Nanobody replacements against a halobacterial Amphi-Trp protein

The target is an Amphi-Trp domain-containing protein from Halobacteria, possibly a single domain of it: MPEEQLFKTEEQSPRAEIARALRDAADQIDSGHVTLASDTAEQRVTVPEQPRFEVELERLTDSDSGEQRYELEYEIRWTQ

The starting binder is a 118-residue nanobody: QVQLQESGGGLVQAGGSLRLSCAASGTISRFGSLGWYRQAPGKERELVAGIYSSGRTEYADSVKSRFTISRDNAKNTVYLQMNSLKPEDTAVYYCAASLAATPSPAYWGQGTQVTVSS

In silico complex, binder last:
Amino acid sequence: MPEEQLFKTEEQSPRAEIARALRDAADQIDSGHVTLASDTAEQRVTVPEQPRFEVELERLTDSDSGEQRYELEYEIRWTQ
Amino acid sequence: QVQLQESGGGLVQAGGSLRLSCAASGTISRFGSLGWYRQAPGKERELVAGIYSSGRTEYADSVKSRFTISRDNAKNTVYLQMNSLKPEDTAVYYCAASLAATPSPAYWGQGTQVTVSS
Repeated sequence: MPEEQLFKTEEQSPRAEIARALRDAADQIDSGHVTLASDTAEQRVTVPEQPRFEVELERLTDSDSGEQRYELEYEIRWTQ
Repeated sequence: QVQLQESGGGLVQAGGSLRLSCAASGTISRFGSLGWYRQAPGKERELVAGIYSSGRTEYADSVKSRFTISRDNAKNTVYLQMNSLKPEDTAVYYCAASLAATPSPAYWGQGTQVTVSS
């Protein structure tokens, strides 16, 4: 399926600030209505009552340097 | 653009109370949270109290039970009621707002000085 990116933010942040952002997200998900906002964009999303929730941890190893990068993902998916 | 303006700071004796106000220009619906930070000389800025869009609140351990954060949506204003003040509470207090989905506070006030004398 083609992918359309409707909203994206990315920043390096202290762990405590990330946790506060996730607490906000959790409250919004519980209400069923999520606002995503940045300096340049805003999206309002309705989350259904029973979405699919996936948690994934990946490790990527650079074959040349041996450097390891980790990705921790929390994904909420549904169809409309 | 959103602007945040603090008021209510000043000099108070230990054991006293102050109420800080933070007025926001424009709607606060884009914020995931609003909060109060403080910075004493030679120290890093620290979160004192926060209020989420849900109404849920949080506090630094050092101010728990003494400080209360609240908001008035009709006035676009957030308050910090500070009771039982101690000299250790002396700092510049900043109002800050984080946009929804963005961890770092996007908007900061200019700060208001709170000085607690013994």

The site spans a charged helix (target Glu17 to Gln28), a strand and loop (target Thr35 to Glu42), and a loop around target Glu11. The binder's CDR2 loop faces the helix, while CDR3 reaches all three regions. Numbering is sequential along each chain, not by an antibody scheme, and residues are the binder's unless marked as the target's. All structures and binding effects here are computed predictions, not experimental findings. Each round is compared with the template, the best design so far.

Round 1. Is predicted binding stronger or weaker with p.Thr102Ile and p.Ser104Thr?

Prediction: Neither; about equal. Position 102 trades a hydrogen bond to the backbone of target Ala37 for packing against target Thr9 and Ser38. Thr104 retains a hydroxyl, keeps its bonds to target Glu11 and Glu17, and adds target Ser13. Glu58 loses its salt bridge to target Arg20, so gains and losses may cancel. The starting design remains the template.

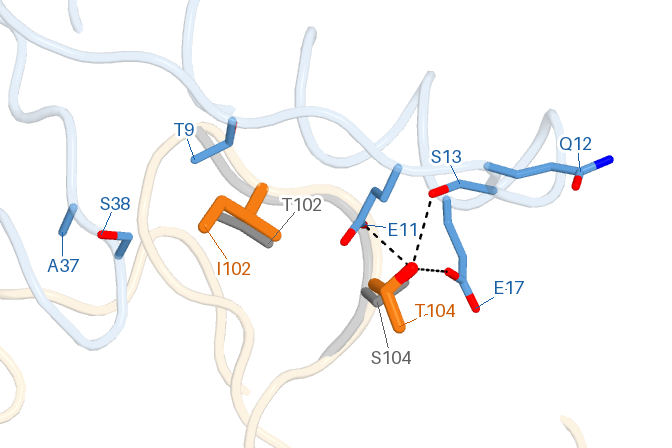
Replacements p.Thr102Ile and p.Ser104Thr near target Thr9, Glu11 and Ser38, with old side chains gray, new ones orange and target residues blue. The close-ups each come from a single predicted structure, whose polar contacts are dashed; a bond that most other predictions lack is treated as absent in the text.

Round 2. Together, p.Ser53Glu, p.Leu99Phe and p.Thr102Ile would impair modelled recognition: true or false?

Prediction: False; recognition improves. Glu53 gives up serine's hydrogen bond to target Asp24, instead lying against target Gln28 and bonding to target Thr35. The broader Phe99 extends leucine's coverage of target Ala37 and Ser38 to Asp39, and Ile102 again meets target Thr9 and Ser38. Added packing may explain the gain, though no replacement is isolated. All three enter the template.

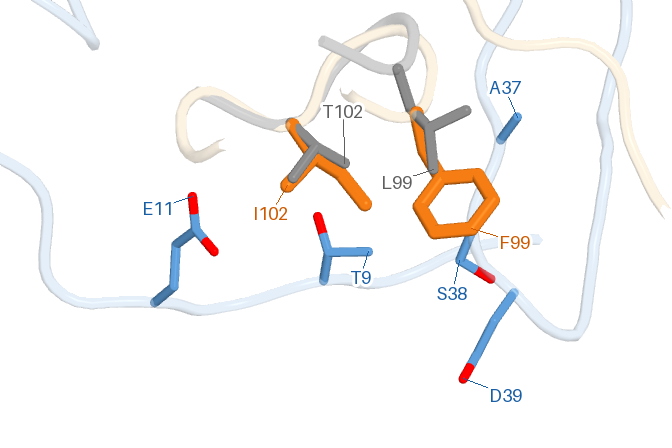
Replacements p.Leu99Phe and p.Thr102Ile near target Thr9, Ser38 and Asp39.

Round 3. Is tighter or looser binding expected after p.Glu53Ser and p.Phe99Glu?

Prediction: Much looser. Ser53 leaves target Gln28 and Thr35 to bond with target Asp24 again. Glu99 touches only target Ala37, losing the ring's wider coverage, and its negative charge plausibly suits the neighbourhood of target Asp39 poorly.

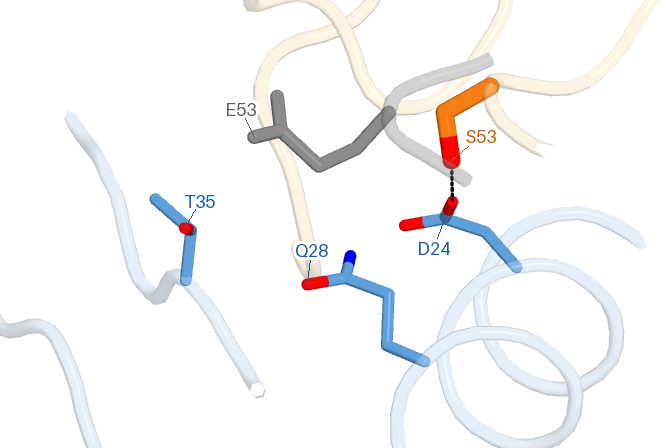
Replacement p.Glu53Ser near target Asp24, Gln28 and Thr35.

Round 4. Is modelled binding enhanced by p.Glu58Asp and p.Phe99Tyr?

Prediction: No, greatly diminished. The shorter Asp58 keeps the salt bridge to target Arg23 but no longer rests against target Arg20. Tyr99 hydrogen-bonds to target Asp39 instead of packing against it, and Glu53 loses its contacts. New polar bonds apparently fail to repay the lost packing.

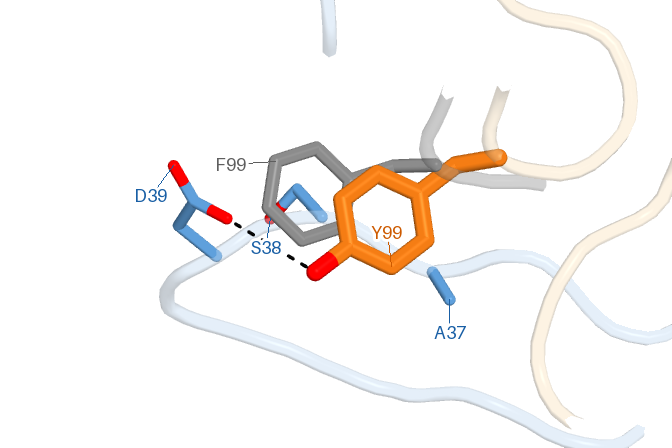
Replacement p.Phe99Tyr near target Ala37, Ser38 and Asp39.

Round 5. How do p.Arg56Lys and p.Ala101Tyr affect the computed favourability of binding?

Prediction: It falls sharply, and no reliable bound arrangement emerges. In the template, Arg56 lies along target Arg23 and pairs with target Asp27, while Ala101 sits against target Leu36. Lysine lacks arginine's flat bonding group, and tyrosine may be too large; either could be responsible.

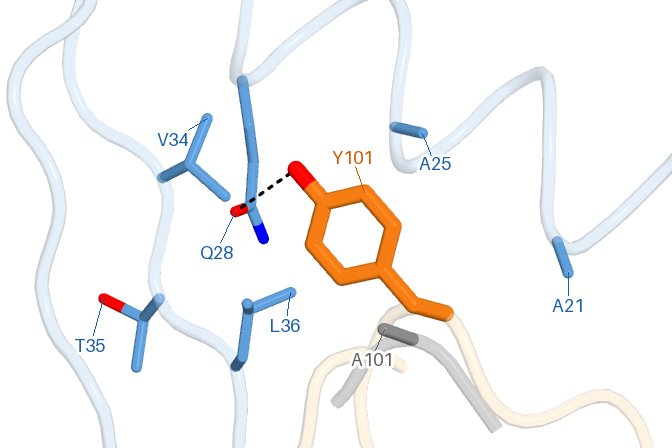
Replacement p.Ala101Tyr near target Ala21, Ala25 and Leu36.

Round 6. Are p.Tyr52Pro, p.Arg56Ile and p.Ala100Phe expected to enhance or reduce affinity?

Prediction: To reduce it greatly, with the binder's placement uncertain. Proline removes the ring that covers target Arg20 and Asp24, and isoleucine cannot form a salt bridge with target Asp27. Phenylalanine may crowd the strand where Ala100 bonds, backbone to backbone, with target Ala37.

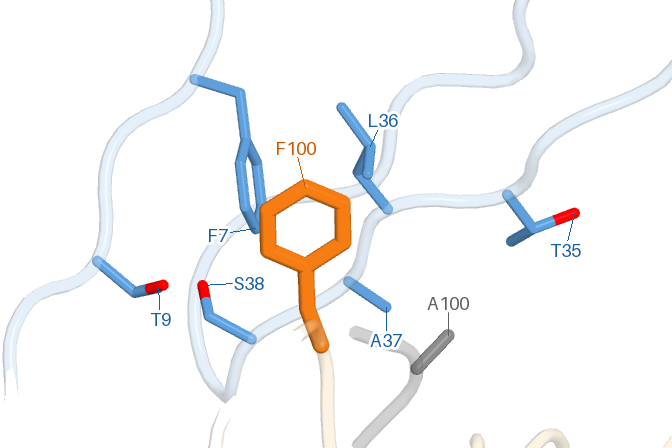
Replacement p.Ala100Phe, overlaid on the template's pose, near target Thr35, Leu36 and Ala37.

Round 7. Which word fits predicted binding with p.Ile102Phe and p.Pro103Glu: stronger or weaker?

Prediction: Weaker, by far. The new contacts cannot be trusted, but the template's Pro103 nestles among target Glu11, Ser13, Glu17, Ile18 and Ala21. Glutamate there probably repels the two acids, while Phe102 may overfill isoleucine's space.

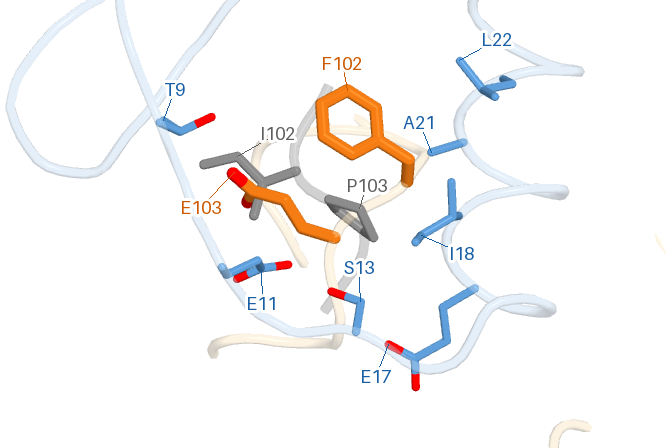
Replacements p.Ile102Phe and p.Pro103Glu, overlaid on the template's pose, near target Thr9, Glu11 and Ile18.

Round 8. Combining p.Tyr52Thr, p.Ser54Thr and p.Pro103Glu would impair modelled recognition: true or false?

Prediction: True, severely, and no dependable complex results. Pro103 is again lost, threonine offers target Arg20 less surface than Tyr52 does, and branching at 54 might disturb serine's fit against target Asp24 and Asp27. These effects cannot be separated.

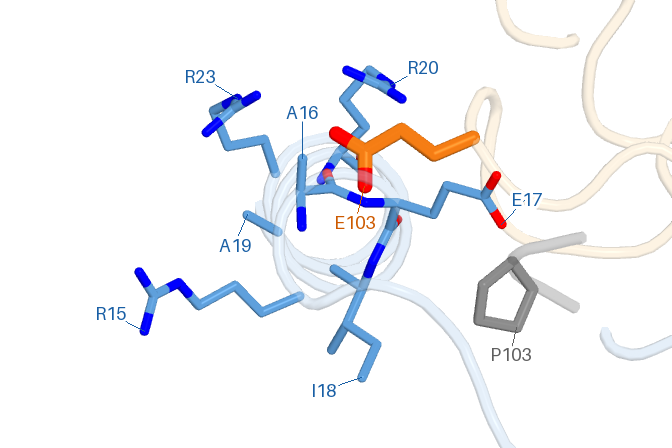
Replacement p.Pro103Glu, overlaid on the template's pose, near target Glu17, Ile18 and Arg20.

Round 9. Is tighter or looser binding expected after p.Arg30Glu, p.Ala100Ile and p.Ser104Leu?

Prediction: Much looser, with no settled pose. Glu30 could relieve the like-charge encounter between Arg30 and target Arg44. However, leucine lacks the hydroxyl that Ser104 offers target Glu11, Ser13 and Glu17, and Ile100 may crowd target Thr35 and Leu36.

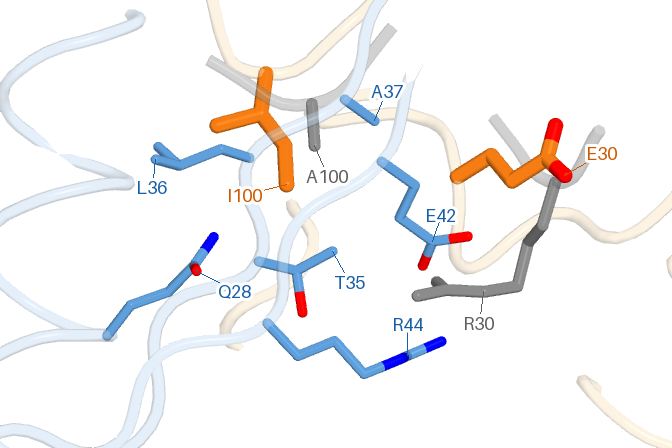
Replacements p.Arg30Glu and p.Ala100Ile near target Thr35, Glu42 and Arg44.

Round 10. Is modelled binding enhanced by p.Arg56Tyr, p.Glu58Asp and p.Ile102Gly?

Prediction: No, heavily diminished, and the geometry is unresolved. The variant removes the positive partner of target Asp27, shortens the acid facing target Arg20 and Arg23, and deletes the side chain touching target Thr9 and Ser38. Each could contribute.

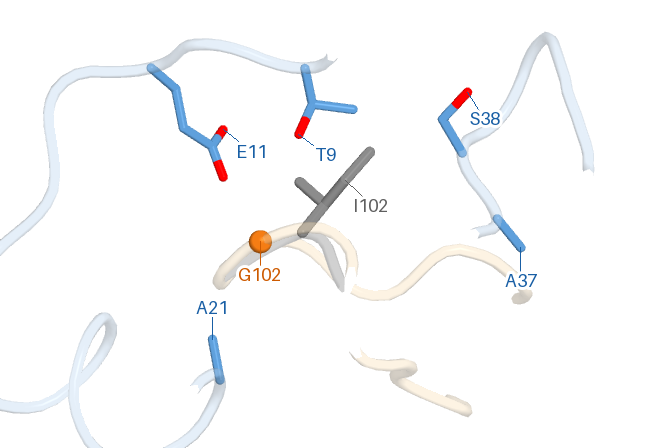
Replacement p.Ile102Gly near target Thr9, Ala37 and Ser38.

Round 11. How do p.Glu53His and p.Glu58Arg affect the computed favourability of binding?

Prediction: It drops steeply, leaving no credible pose. Glu58 normally faces target Arg20 and Arg23, so reversing its charge probably turns attraction into repulsion. His53 may also forfeit the hydrogen bond to target Thr35.

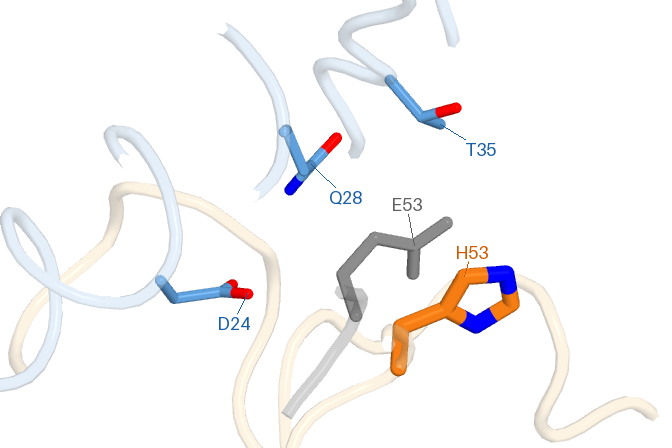
Replacement p.Glu53His near target Asp24, Gln28 and Thr35.

Round 12. Are p.Phe99Tyr and p.Ala101Leu expected to enhance or reduce affinity?

Prediction: To reduce it greatly, without a reliable structure. Tyr99 adds a hydroxyl beside target Asp39, and Leu101 adds bulk beside target Leu36. Together with round 5, this suggests little room at 101, although Tyr99 also appears in the unsuccessful round 4.

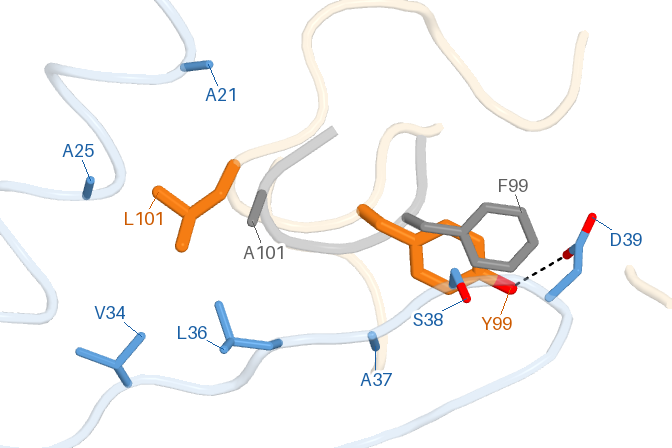
Replacements p.Phe99Tyr and p.Ala101Leu near target Ala21, Leu36 and Asp39.

Round 13. Is predicted binding stronger or weaker with p.Ser54Arg and p.Ile102Asp?

Prediction: Far weaker, and the binder cannot be placed with confidence. Arginine's charge should suit target Asp24 and Asp27, but it may not fit where serine sits. Asp102 puts an acid where hydrocarbon meets target Thr9 and Ser38, probably a costly exchange.

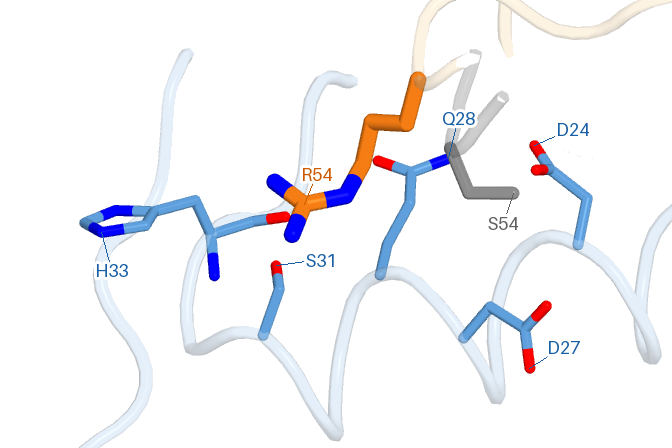
Replacement p.Ser54Arg, overlaid on the template's pose, near target Asp24, Asp27 and Gln28.

Round 14. Pairing p.Arg30Phe with p.Tyr52Phe would impair modelled recognition: true or false?

Prediction: True, it is impaired. Phe30 removes the charge near target Arg44 but finds no lasting partner. Phe52 still covers target Arg20 and Asp24. Elsewhere, Glu53 loses its contacts while Glu58 regains a salt bridge to target Arg20, so the contacts give no clear explanation.

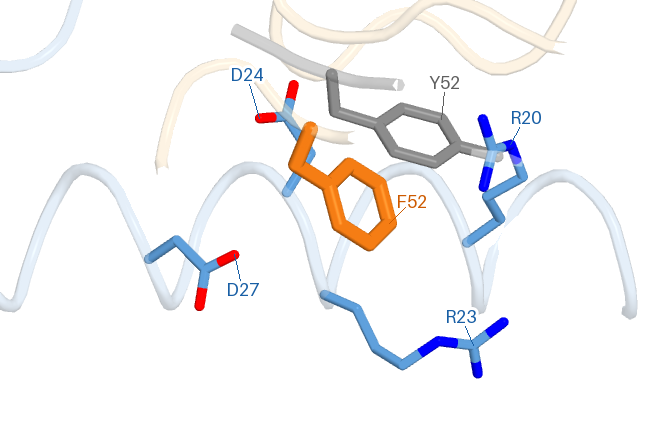
Replacement p.Tyr52Phe near target Arg20, Arg23 and Asp24.

Round 15. Is tighter or looser binding expected after p.Ser33Leu and p.Glu53Ser?

Prediction: Tighter. Ser33 has no stable partner, whereas Leu33 leans on target Arg20, whose hydrocarbon stem can suit a nonpolar neighbour. Ser53 exchanges target Gln28 and Thr35 for a hydrogen bond to target Asp24, and Tyr107 gains one to target Asp39. Both replacements enter the template. Since round 3 also contains Ser53, Glu99 looks the likelier cause of that loss.

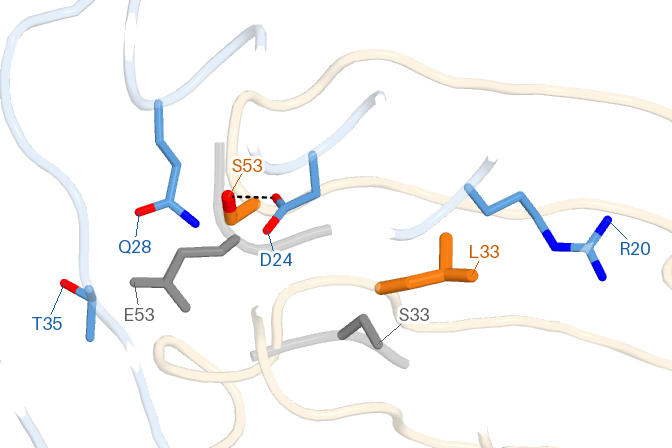
Replacements p.Ser33Leu and p.Glu53Ser near target Arg20, Asp24 and Thr35.

Round 16. Is modelled binding enhanced by p.Arg30Lys and p.Ile102Ser?

Prediction: No, diminished. In this template Arg30 forms a salt bridge with target Glu42, whereas Lys30 merely grazes target Ala37. Ser102 bonds to target Glu11 but abandons the packing against target Thr9 and Ser38, seemingly a poor trade.

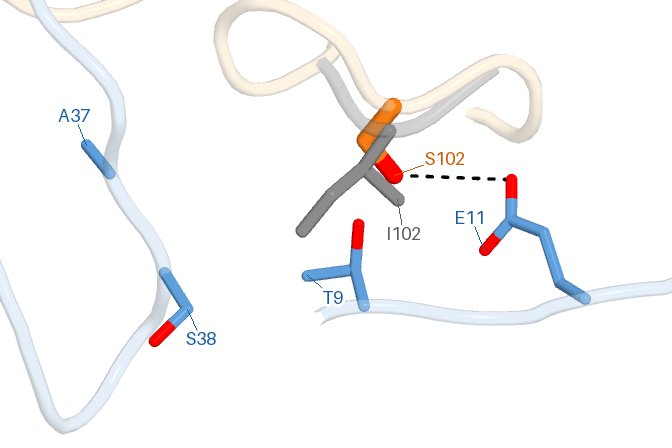
Replacement p.Ile102Ser near target Thr9, Glu11 and Ser38.

Round 17. How do p.Gly32Ser and p.Pro103Ile affect the computed favourability of binding?

Prediction: It goes far down, with no trustworthy pose. Gly32 only brushes target Asp24, though its flexibility could matter. Variants with nonpolar isoleucine or charged glutamate at 103 all fare badly, suggesting that proline's compact, rigid ring suits the surface around target Ile18.

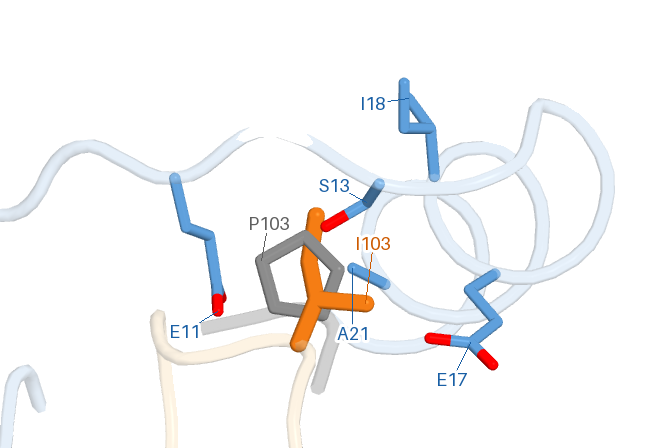
Replacement p.Pro103Ile near target Glu17, Ile18 and Ala21.

Round 18. Are p.Glu58Met, p.Phe99Leu and p.Pro105Gly expected to enhance or reduce affinity?

Prediction: To reduce it greatly, leaving the new contacts unknown. Methionine cannot keep the salt bridge to target Arg23, and leucine offers less surface near target Asp39. Pro105 scarcely reaches target Glu17, but glycine there may loosen CDR3.

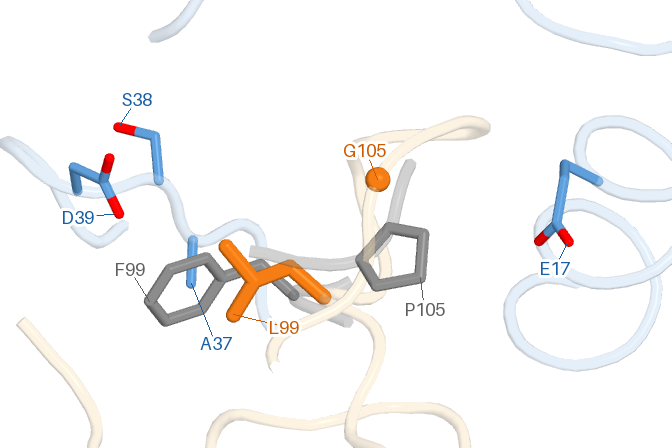
Replacements p.Phe99Leu and p.Pro105Gly near target Glu17, Ser38 and Asp39.

Round 19. Is predicted binding stronger or weaker with p.Ser54Ala and p.Ser98Thr?

Prediction: Stronger. Ala54 stays against target Asp27 but loses serine's hydrogen bond, and neither residue at 98 holds a steady target contact. The contacts do not explain the gain; an effect on loop shape is possible. Both replacements enter the template.

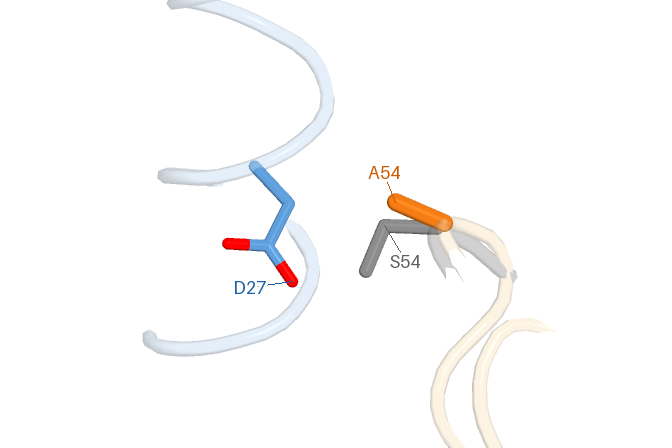
Replacement p.Ser54Ala beside target Asp27.

The best design overall comes from round 19 and carries p.Ser33Leu, p.Ser54Ala, p.Ser98Thr, p.Leu99Phe and p.Thr102Ile. Its predicted binding is far better than the starting design's, with moderate confidence in the interface. Its sequence is: QVQLQESGGGLVQAGGSLRLSCAASGTISRFGLLGWYRQAPGKERELVAGIYSAGRTEYADSVKSRFTISRDNAKNTVYLQMNSLKPEDTAVYYCAATFAAIPSPAYWGQGTQVTVSS

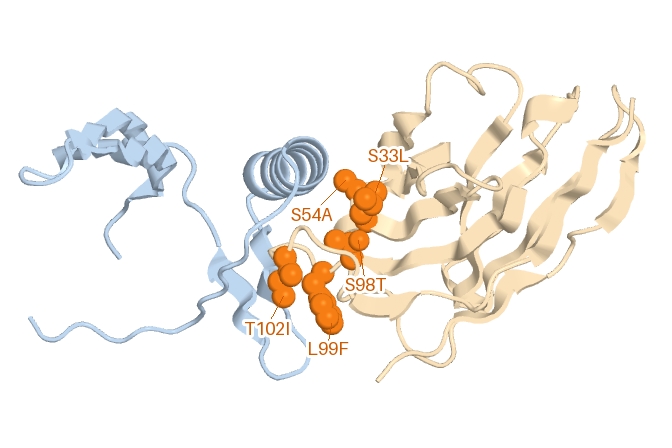
The whole final complex, with the target pale blue, the binder pale orange and side chains that differ from the start as orange spheres.

What does this target want from a binder? Along the helix, the predictions favor matched charges surrounded by packing: Glu58 opposite target Arg23, Arg56 opposite target Asp27, and Leu33, Leu47 and Tyr52 against target Arg20. Small Ser53 and Ala54 fit beside target Asp24 and Asp27.

In CDR3, they favor phenylalanine at 99 over target Ala37 to Asp39, alanines at 100 and 101, nonpolar isoleucine at 102, proline at 103 and a small hydroxyl side chain at 104 for target Glu11. They disfavor designs with bulk at 100 or 101, acids at 99, 102 or 103, or the loss of Arg30, Arg56 or Glu58. Because every round combines replacements, these preferences for single positions remain inferences.